The target is a protein from Halobacteria annotated as bacterio-opsin linked product; the sequence here may be a single domain of it. The binding site is mostly helical, bordered by loops and a little strand, and mixes nonpolar, polar and charged side chains.

Target sequence: MFTVEQQATIDAPPGDVFSFLDDPRNHVKITPGLITVTDVEALASGGKRAKYRYKLAGVELVGTVEDIERVPERRLVQELTGAIDGTITYRLSGDDTTSLTYEAEYDLPDTVIESVLAPIAKAYNKREAAATVDNLTTFLEH

The starting design is a helical minibinder of 73 residues: SLPLPEQLRIVEGEAEGYDRRARAVAEKIFAMQLAAEDASEEEAELFRLMDERMALSKLAVRLERRIIEQEQQ

A model of the two together, with the target as the first chain:
């Protein structure tokens, strides 16, 4: 299991930040390894479920992402299943600007890369999380 | 200078190139590990390729935003 946390201040109100994150198609715009998001389906809870195609070190990973906790303008928790098992949590606060905390926990398949790629995957996830938050900040400012 | 959509296509093509190179290095690391060889240099190269790929993602995001802004004018 790998965990990563990033924080940022975004020059946009929490409602705008939440609305951007709330659409899984927008995540393709900010997450470097995310290739596609398809089969977007609205849930009774108001959240979404979708299929993801993600690339790690050139290897395509496919699965499902689902909103499992949704508090408008304050928190979004997404569960990943399939090739990647884990959760991503977005916590938002503020008024005119947003204080964002991004937290992710992942498990990778044990059978292929456990003994050697664990350090690589951990460092890469940290870099990708930082890039995702930076891209989100850049996309929403101005 | 090139139109913004063409600049974006070029950036996306370069990113795909880095993806192909990263896969090749990752496959080499796997083979070296199976042979009990030290892959430290290859791991460093993989990190560099992945960092360059991420830099292109940031550039692509800025280009996409500029395209949207241009379309709104």
């Amino acid at each position: 299991m790998f965990t990563v946390e990033q924080q940022a201040t975004i020059d946009a109100p929490p409602g705008d930040v939440f609305s951007f994150l709330d659409d899984p198609r927008n995540h393709v715009k900010i997450t470097p390894g995310l290739i596609t998001v398809t089969d977007v389906e609205a849930l009774a809870s108001g959240g979404k479920r979708a299929k993801y195609r993600y690339k790690l070190a050139g290897v395509e990973l496919v699965g499902t992402v689902e909103d499992i906790e949704r508090v408008p303008e304050r928190r979004l928790v997404q569960e990943l299943t399939g090739a990647i098992d884990g959760t991503i949590t977005y916590r938002l606060s503020g008024d005119d600007t947003t204080s964002l905390t991004y937290e992710a926990e992942y498990d990778l398949p044990d059978t292929v890369i456990e003994s050697v790629l664990a350090p690589i995957a951990k460092a890469y996830n940290k870099r990708e999380a930082a890039a995702t938050v930076d891209n989100l900040t850049t996309f929403l400012e101005h | 200078s090139l139109p913004l959509p063409e600049q974006l296509r070029i950036v996306e093509g370069e990113a795909e190139g880095y993806d192909r190179r990263a896969r090749a290095v990752a496959e080499k690391i796997f083979a070296m590990q199976l042979a009990a060889e030290d892959a430290s240099e290859e791991e460093a190269e993989l990190f560099r390729l992945m960092d360059e790929r991420m830099a292109l993602s940031k550039l692509a995001v800025r280009l996409e935003r500029r395209i949207i802004e241009q379309e709104q004018q």

All structures and outcomes below are computed predictions, and none has been checked by experiment. Each step edits the parent sequence, meaning the best design so far, and is compared with it.

## Step 1: F47N

With F47N, predicted affinity increases. In the binder's second helix, Phe47 lies against target Ile120, Ala123 and Arg127, whereas Asn47 touches only Arg127 and hydrogen-bonds to it. A polar partner may suit this arginine better, but the pose also shifts: binder Ala26 reaches target Pro119 and Ile120, and binder Asp19 loses its salt bridge to target Lys55. The edit is kept.

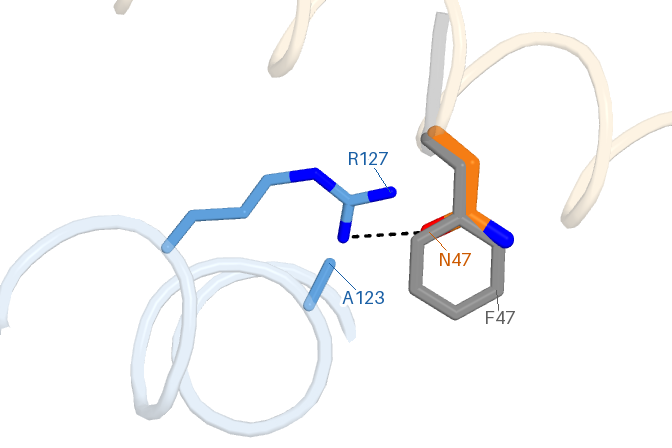
F47N near target Ala123 and Arg127, with the old binder laid onto the new pose (old side chain gray, new orange, target residues blue). In every panel, a dashed line is a polar contact in that particular model; the text counts only contacts that most of the models share.

## Step 2: K58E

K58E is disfavored by the calculation. Lys58, in the binder's second helix, forms a salt bridge with target Asp134. Glutamate puts two negative charges together instead, and their repulsion probably explains the result. The parent sequence stands.

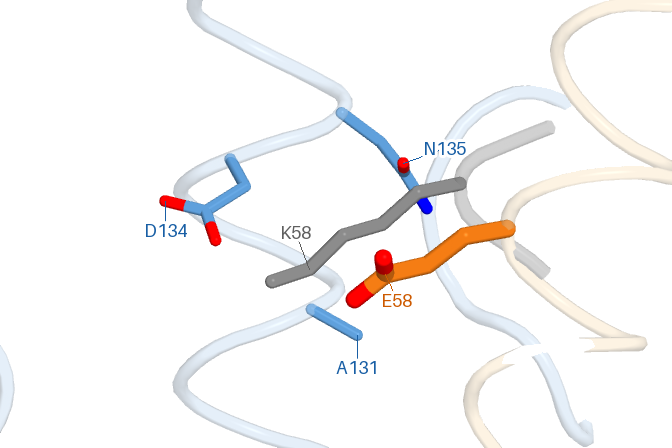
K58E beside target Ala131, Asp134 and Asn135.

## Step 3: L46V, R65A and I68K

Together, L46V, R65A and I68K lower predicted affinity. All sit in the binder's second helix. Leu46 contacts target Pro119, Ile120 and Ala123, while valine only grazes Ile120. Binder Ala65 still touches target Phe139, but I68K trades contact with that ring for a positive charge near target Lys29. No single edit can be blamed, and all are dropped.

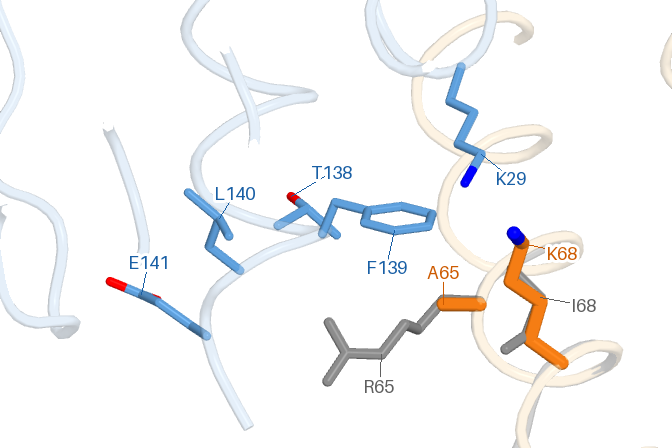
R65A and I68K with target Lys29, Thr138, Phe139, Leu140 and Glu141.

## Step 4: E27I

The predicted effect of E27I is negative. Glu27, in the binder's first helix, rests against target Val116, which isoleucine hardly reaches. A more hydrophobic side chain is of little use unless its shape brings it to the surface. Glu27 stays.

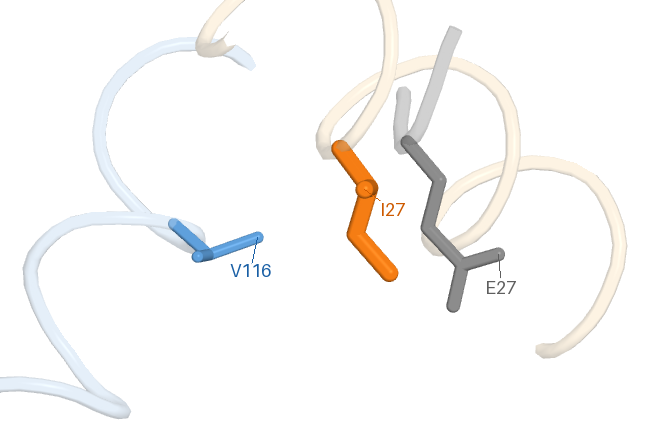
E27I next to target Val116.

## Step 5: E27L

With E27L, predicted affinity is lower. Leucine also gives up most of the contact with target Val116, and binder Ser57 loses its hydrogen bond to target Asn135. Both replacements suggest that glutamate's reach matters here, and it is retained.

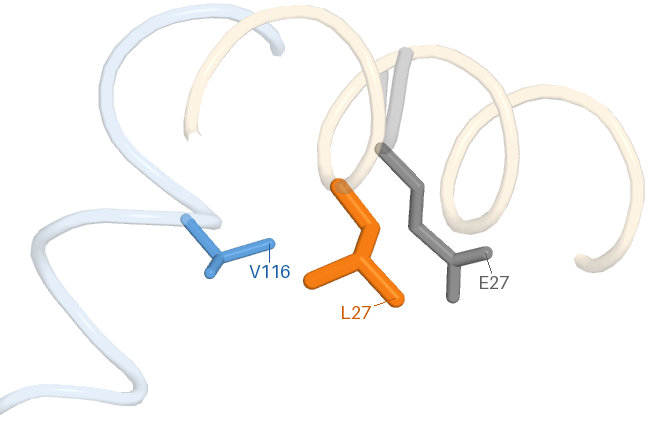
E27L next to target Val116.

## Step 6: A22I, A39V and K58H

With A22I, A39V and K58H, the modelled interface improves. In the binder's first helix, Ile22 settles against target Ile120, which alanine only brushed. Binder loop position 39 makes no lasting contact either way. Binder His58 gives up the salt bridge to target Asp134 and leans on neighboring Asn135, so that bridge appears dispensable. The edits' separate contributions are unknown, and all three carry forward.

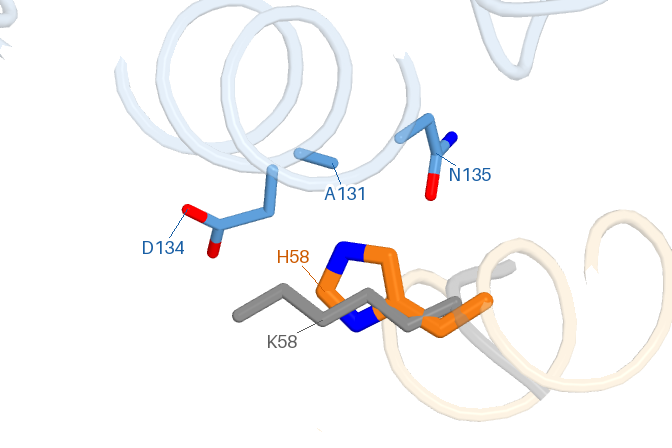
K58H beside target Ala131, Asp134 and Asn135.

## Step 7: R23Y

R23Y sharply decreases predicted affinity. In the binder's first helix, tyrosine keeps arginine's contact with target Val59 and adds target Val116. However, binder Met54 loses target Glu128 and Ala131, and binder Ser57 loses its hydrogen bond. The ring may gain local contact by unseating the second helix. The edit is discarded.

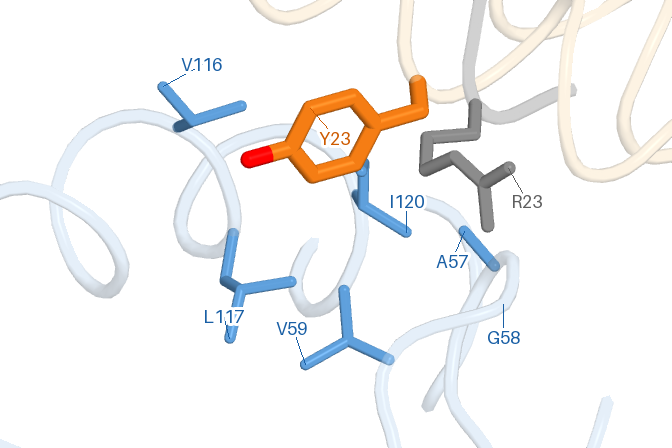
R23Y among target Ala57, Gly58, Val59, Val116, Leu117 and Ile120.

## Step 8: I22L

I22L is strongly disfavored by the calculation. Leucine scarcely meets target Ile120, and binder Met54 and Ser57 suffer the same losses as in the previous step. Isoleucine and leucine are isomers, so the position of the branch probably determines the fit. Ile22 remains.

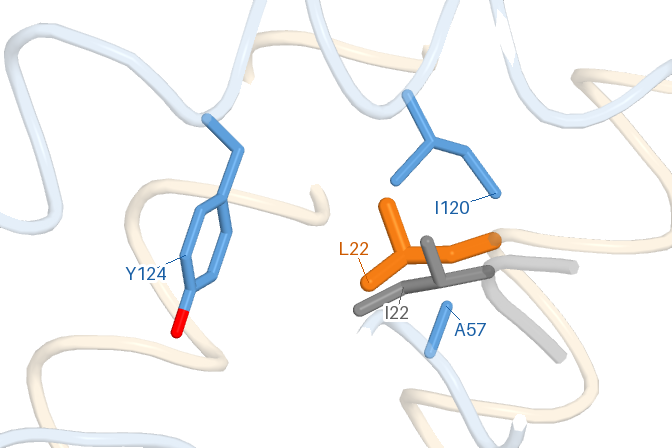
I22L with target Ala57, Ile120 and Tyr124.

## Step 9: M50I

With M50I, the modelled interface deteriorates. Met50, in the binder's second helix, spans target Ile120, Ala123, Tyr124 and Arg127. Isoleucine misses Ile120, and binder Phe30 and Met54 also lose contacts. Methionine's long, flexible chain seems to follow this surface better, and it stays.

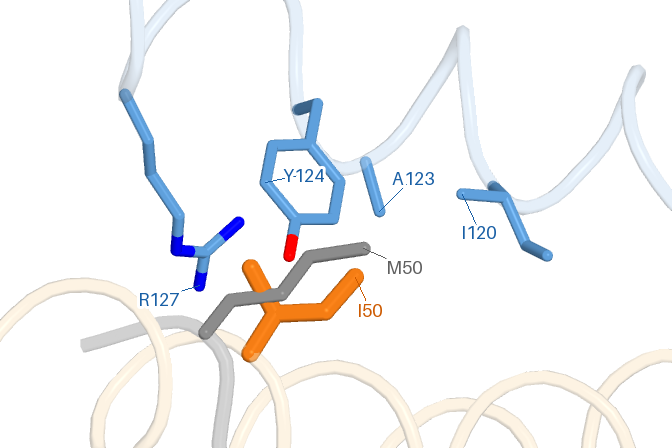
M50I against target Ile120, Ala123, Tyr124 and Arg127.

## Step 10: I68N

I68N has a negative predicted effect. Binder Ile68 lies against target Phe139, while asparagine finds no stable partner. No other contact changes, which points to lost hydrophobic packing as the cause. The parent sequence is unchanged.

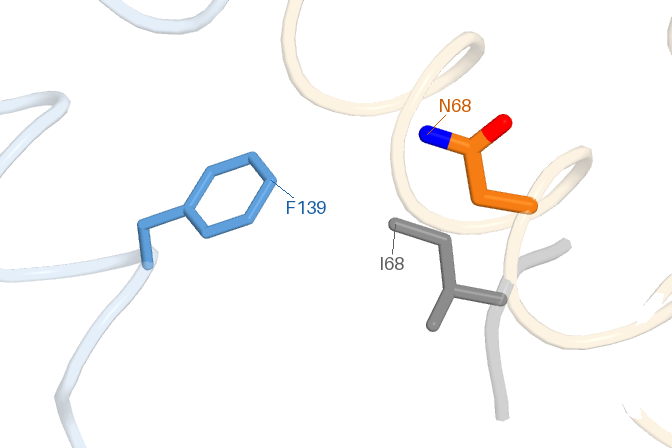
I68N near target Phe139.

## Step 11: V61N

After V61N, predicted affinity is lower. Val61, in the binder's second helix, sits against target Asn135; asparagine only skims that residue and target Lys29. Contacts elsewhere are both gained and lost. A compact nonpolar group may fit better than an amide with no hydrogen bond to the target. Valine is retained.

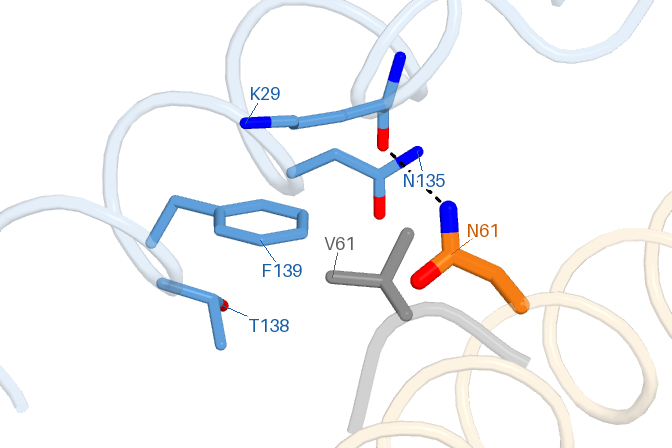
V61N with target Lys29, Asn135, Thr138 and Phe139.

## Step 12: E43K

E43K is favored by the calculation. Neither glutamate nor lysine at this position in the binder's second helix touches the target consistently, so the contacts do not explain the gain. Lys43 joins the parent sequence.

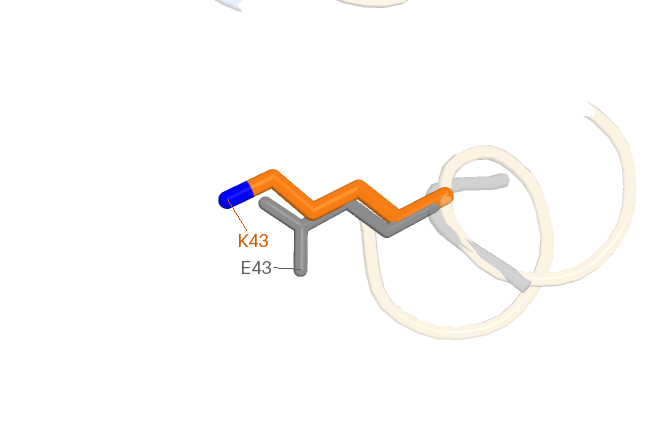
E43K, with no target residue close enough to draw.

## Step 13: V61H

The predicted effect of V61H is strongly negative. In the current parent sequence, Val61 nestles among target Asn135, Thr138 and Phe139. With histidine, the binder cannot be placed reliably. The ring may be too bulky, though the uncertain structure cannot confirm this. The edit is dropped.

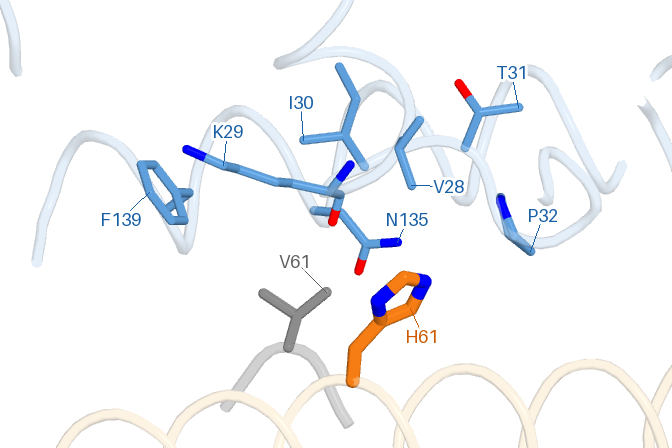
V61H near target Lys29, Pro32, Asn135 and Phe139.

## Step 14: L46A

With L46A, predicted affinity is higher. Alanine gives up most of leucine's contact with target Ile120. Meanwhile, binder Asp19 gains target Gly58, and binder Arg65 loses a hydrogen bond to the backbone of target Phe139. A smaller residue might let the helices settle differently, but the contacts offer no clear explanation. Ala46 carries forward.

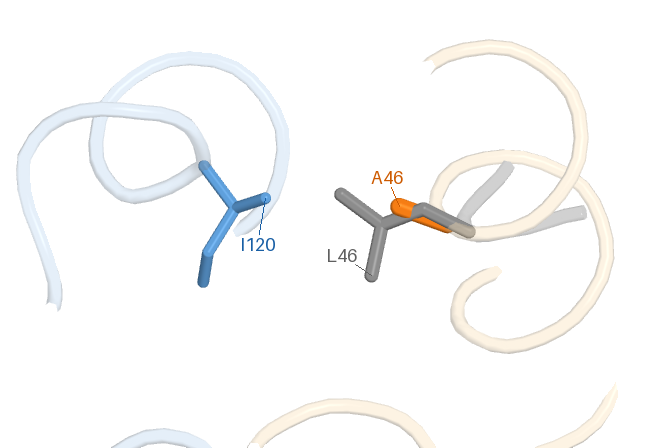
L46A beside target Ile120.

## Step 15: E16A

E16A leaves predicted affinity about the same. Neither side chain at this position in the binder's first helix engages the target, though binder Asp19 loses its contact with target Gly58. The parent sequence keeps Glu16.

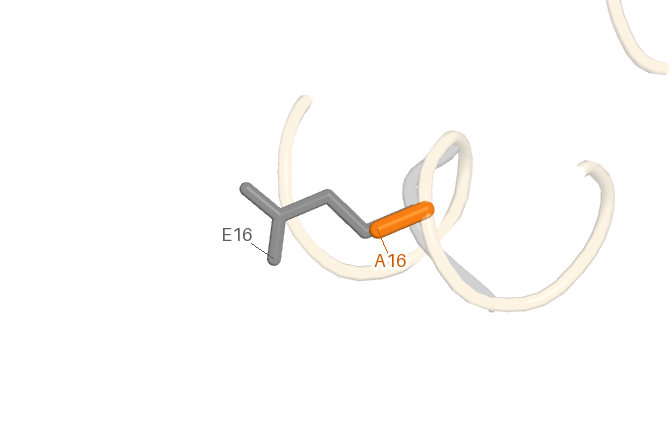
E16A, with no target residue near enough to show.

## Step 16: D19Y

With D19Y, the modelled interface deteriorates greatly. Asp19, in the binder's first helix, fits against the target loop at Ala57 and Gly58, whereas tyrosine holds no contact. The ring is plausibly too large for this close approach. Asp19 stays.

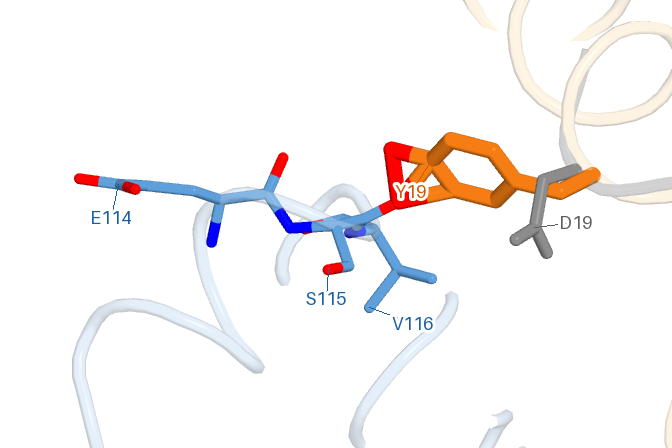
D19Y with target Glu114, Ser115 and Val116, the old binder laid onto the new pose.

## Step 17: Q70E

Q70E is essentially neutral in the calculation. Near the end of the binder's second helix, neither residue makes a lasting target contact, which may be why the added charge matters little. The edit is not adopted.

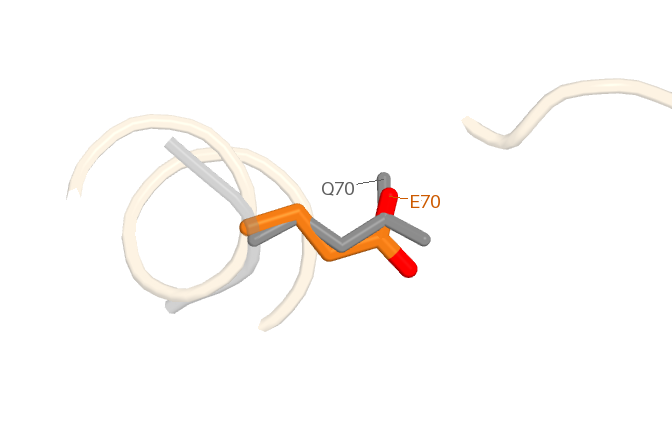
Q70E, with no target residue within drawing range.

## The resulting design

The best design carries A22I, A39V, E43K, L46A, F47N and K58H, and its predicted affinity is far higher than that of the starting design.

Final sequence: SLPLPEQLRIVEGEAEGYDRRIRAVAEKIFAMQLAAEDVSEEKAEANRLMDERMALSHLAVRLERRIIEQEQQ

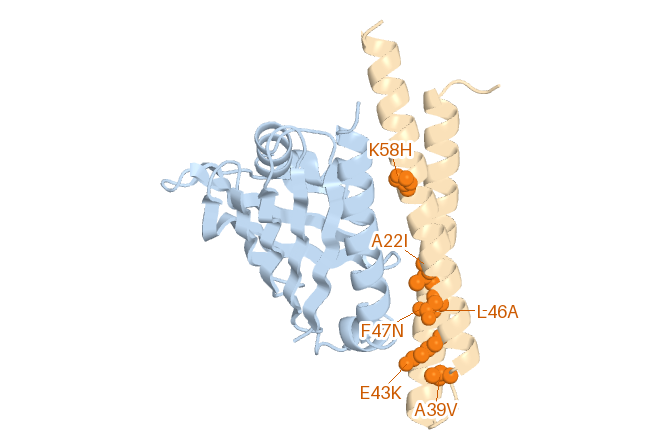
The final complex, with the target pale blue, the binder pale orange and side chains that differ from the start as orange spheres.

## What the target wants

The predictions favor a nonpolar center with polar contacts alongside. Flexible methionines at binder positions 50 and 54 cover the target helix around Tyr124, while binder Asn47 and Asp51 meet target Arg127 with a hydrogen bond and a salt bridge. Binder Ser57 and His58 hydrogen-bond to target Asn135 and Thr138, and binder Arg53 and Arg65 bond to the target backbone, although several of these positions are never tested alone. Target Phe139 is best served by a compact Val61 and a hydrophobic Ile68 on the binder.

Along the binder's first helix, the calculation prefers a small Asp19 and a beta-branched Ile22, both ending up against target Ala57, and long side chains, Arg23 and Glu27, reaching target Val59 and Val116. It also favors alanine at binder position 46 and lysine at 43, for unclear reasons.

On the binder, the predictions argue against the rings tried at 19, 23 and 61, negative charge at 58, asparagine at 61 or 68, leucine at 22, and shorter, branched side chains at 27 or 50.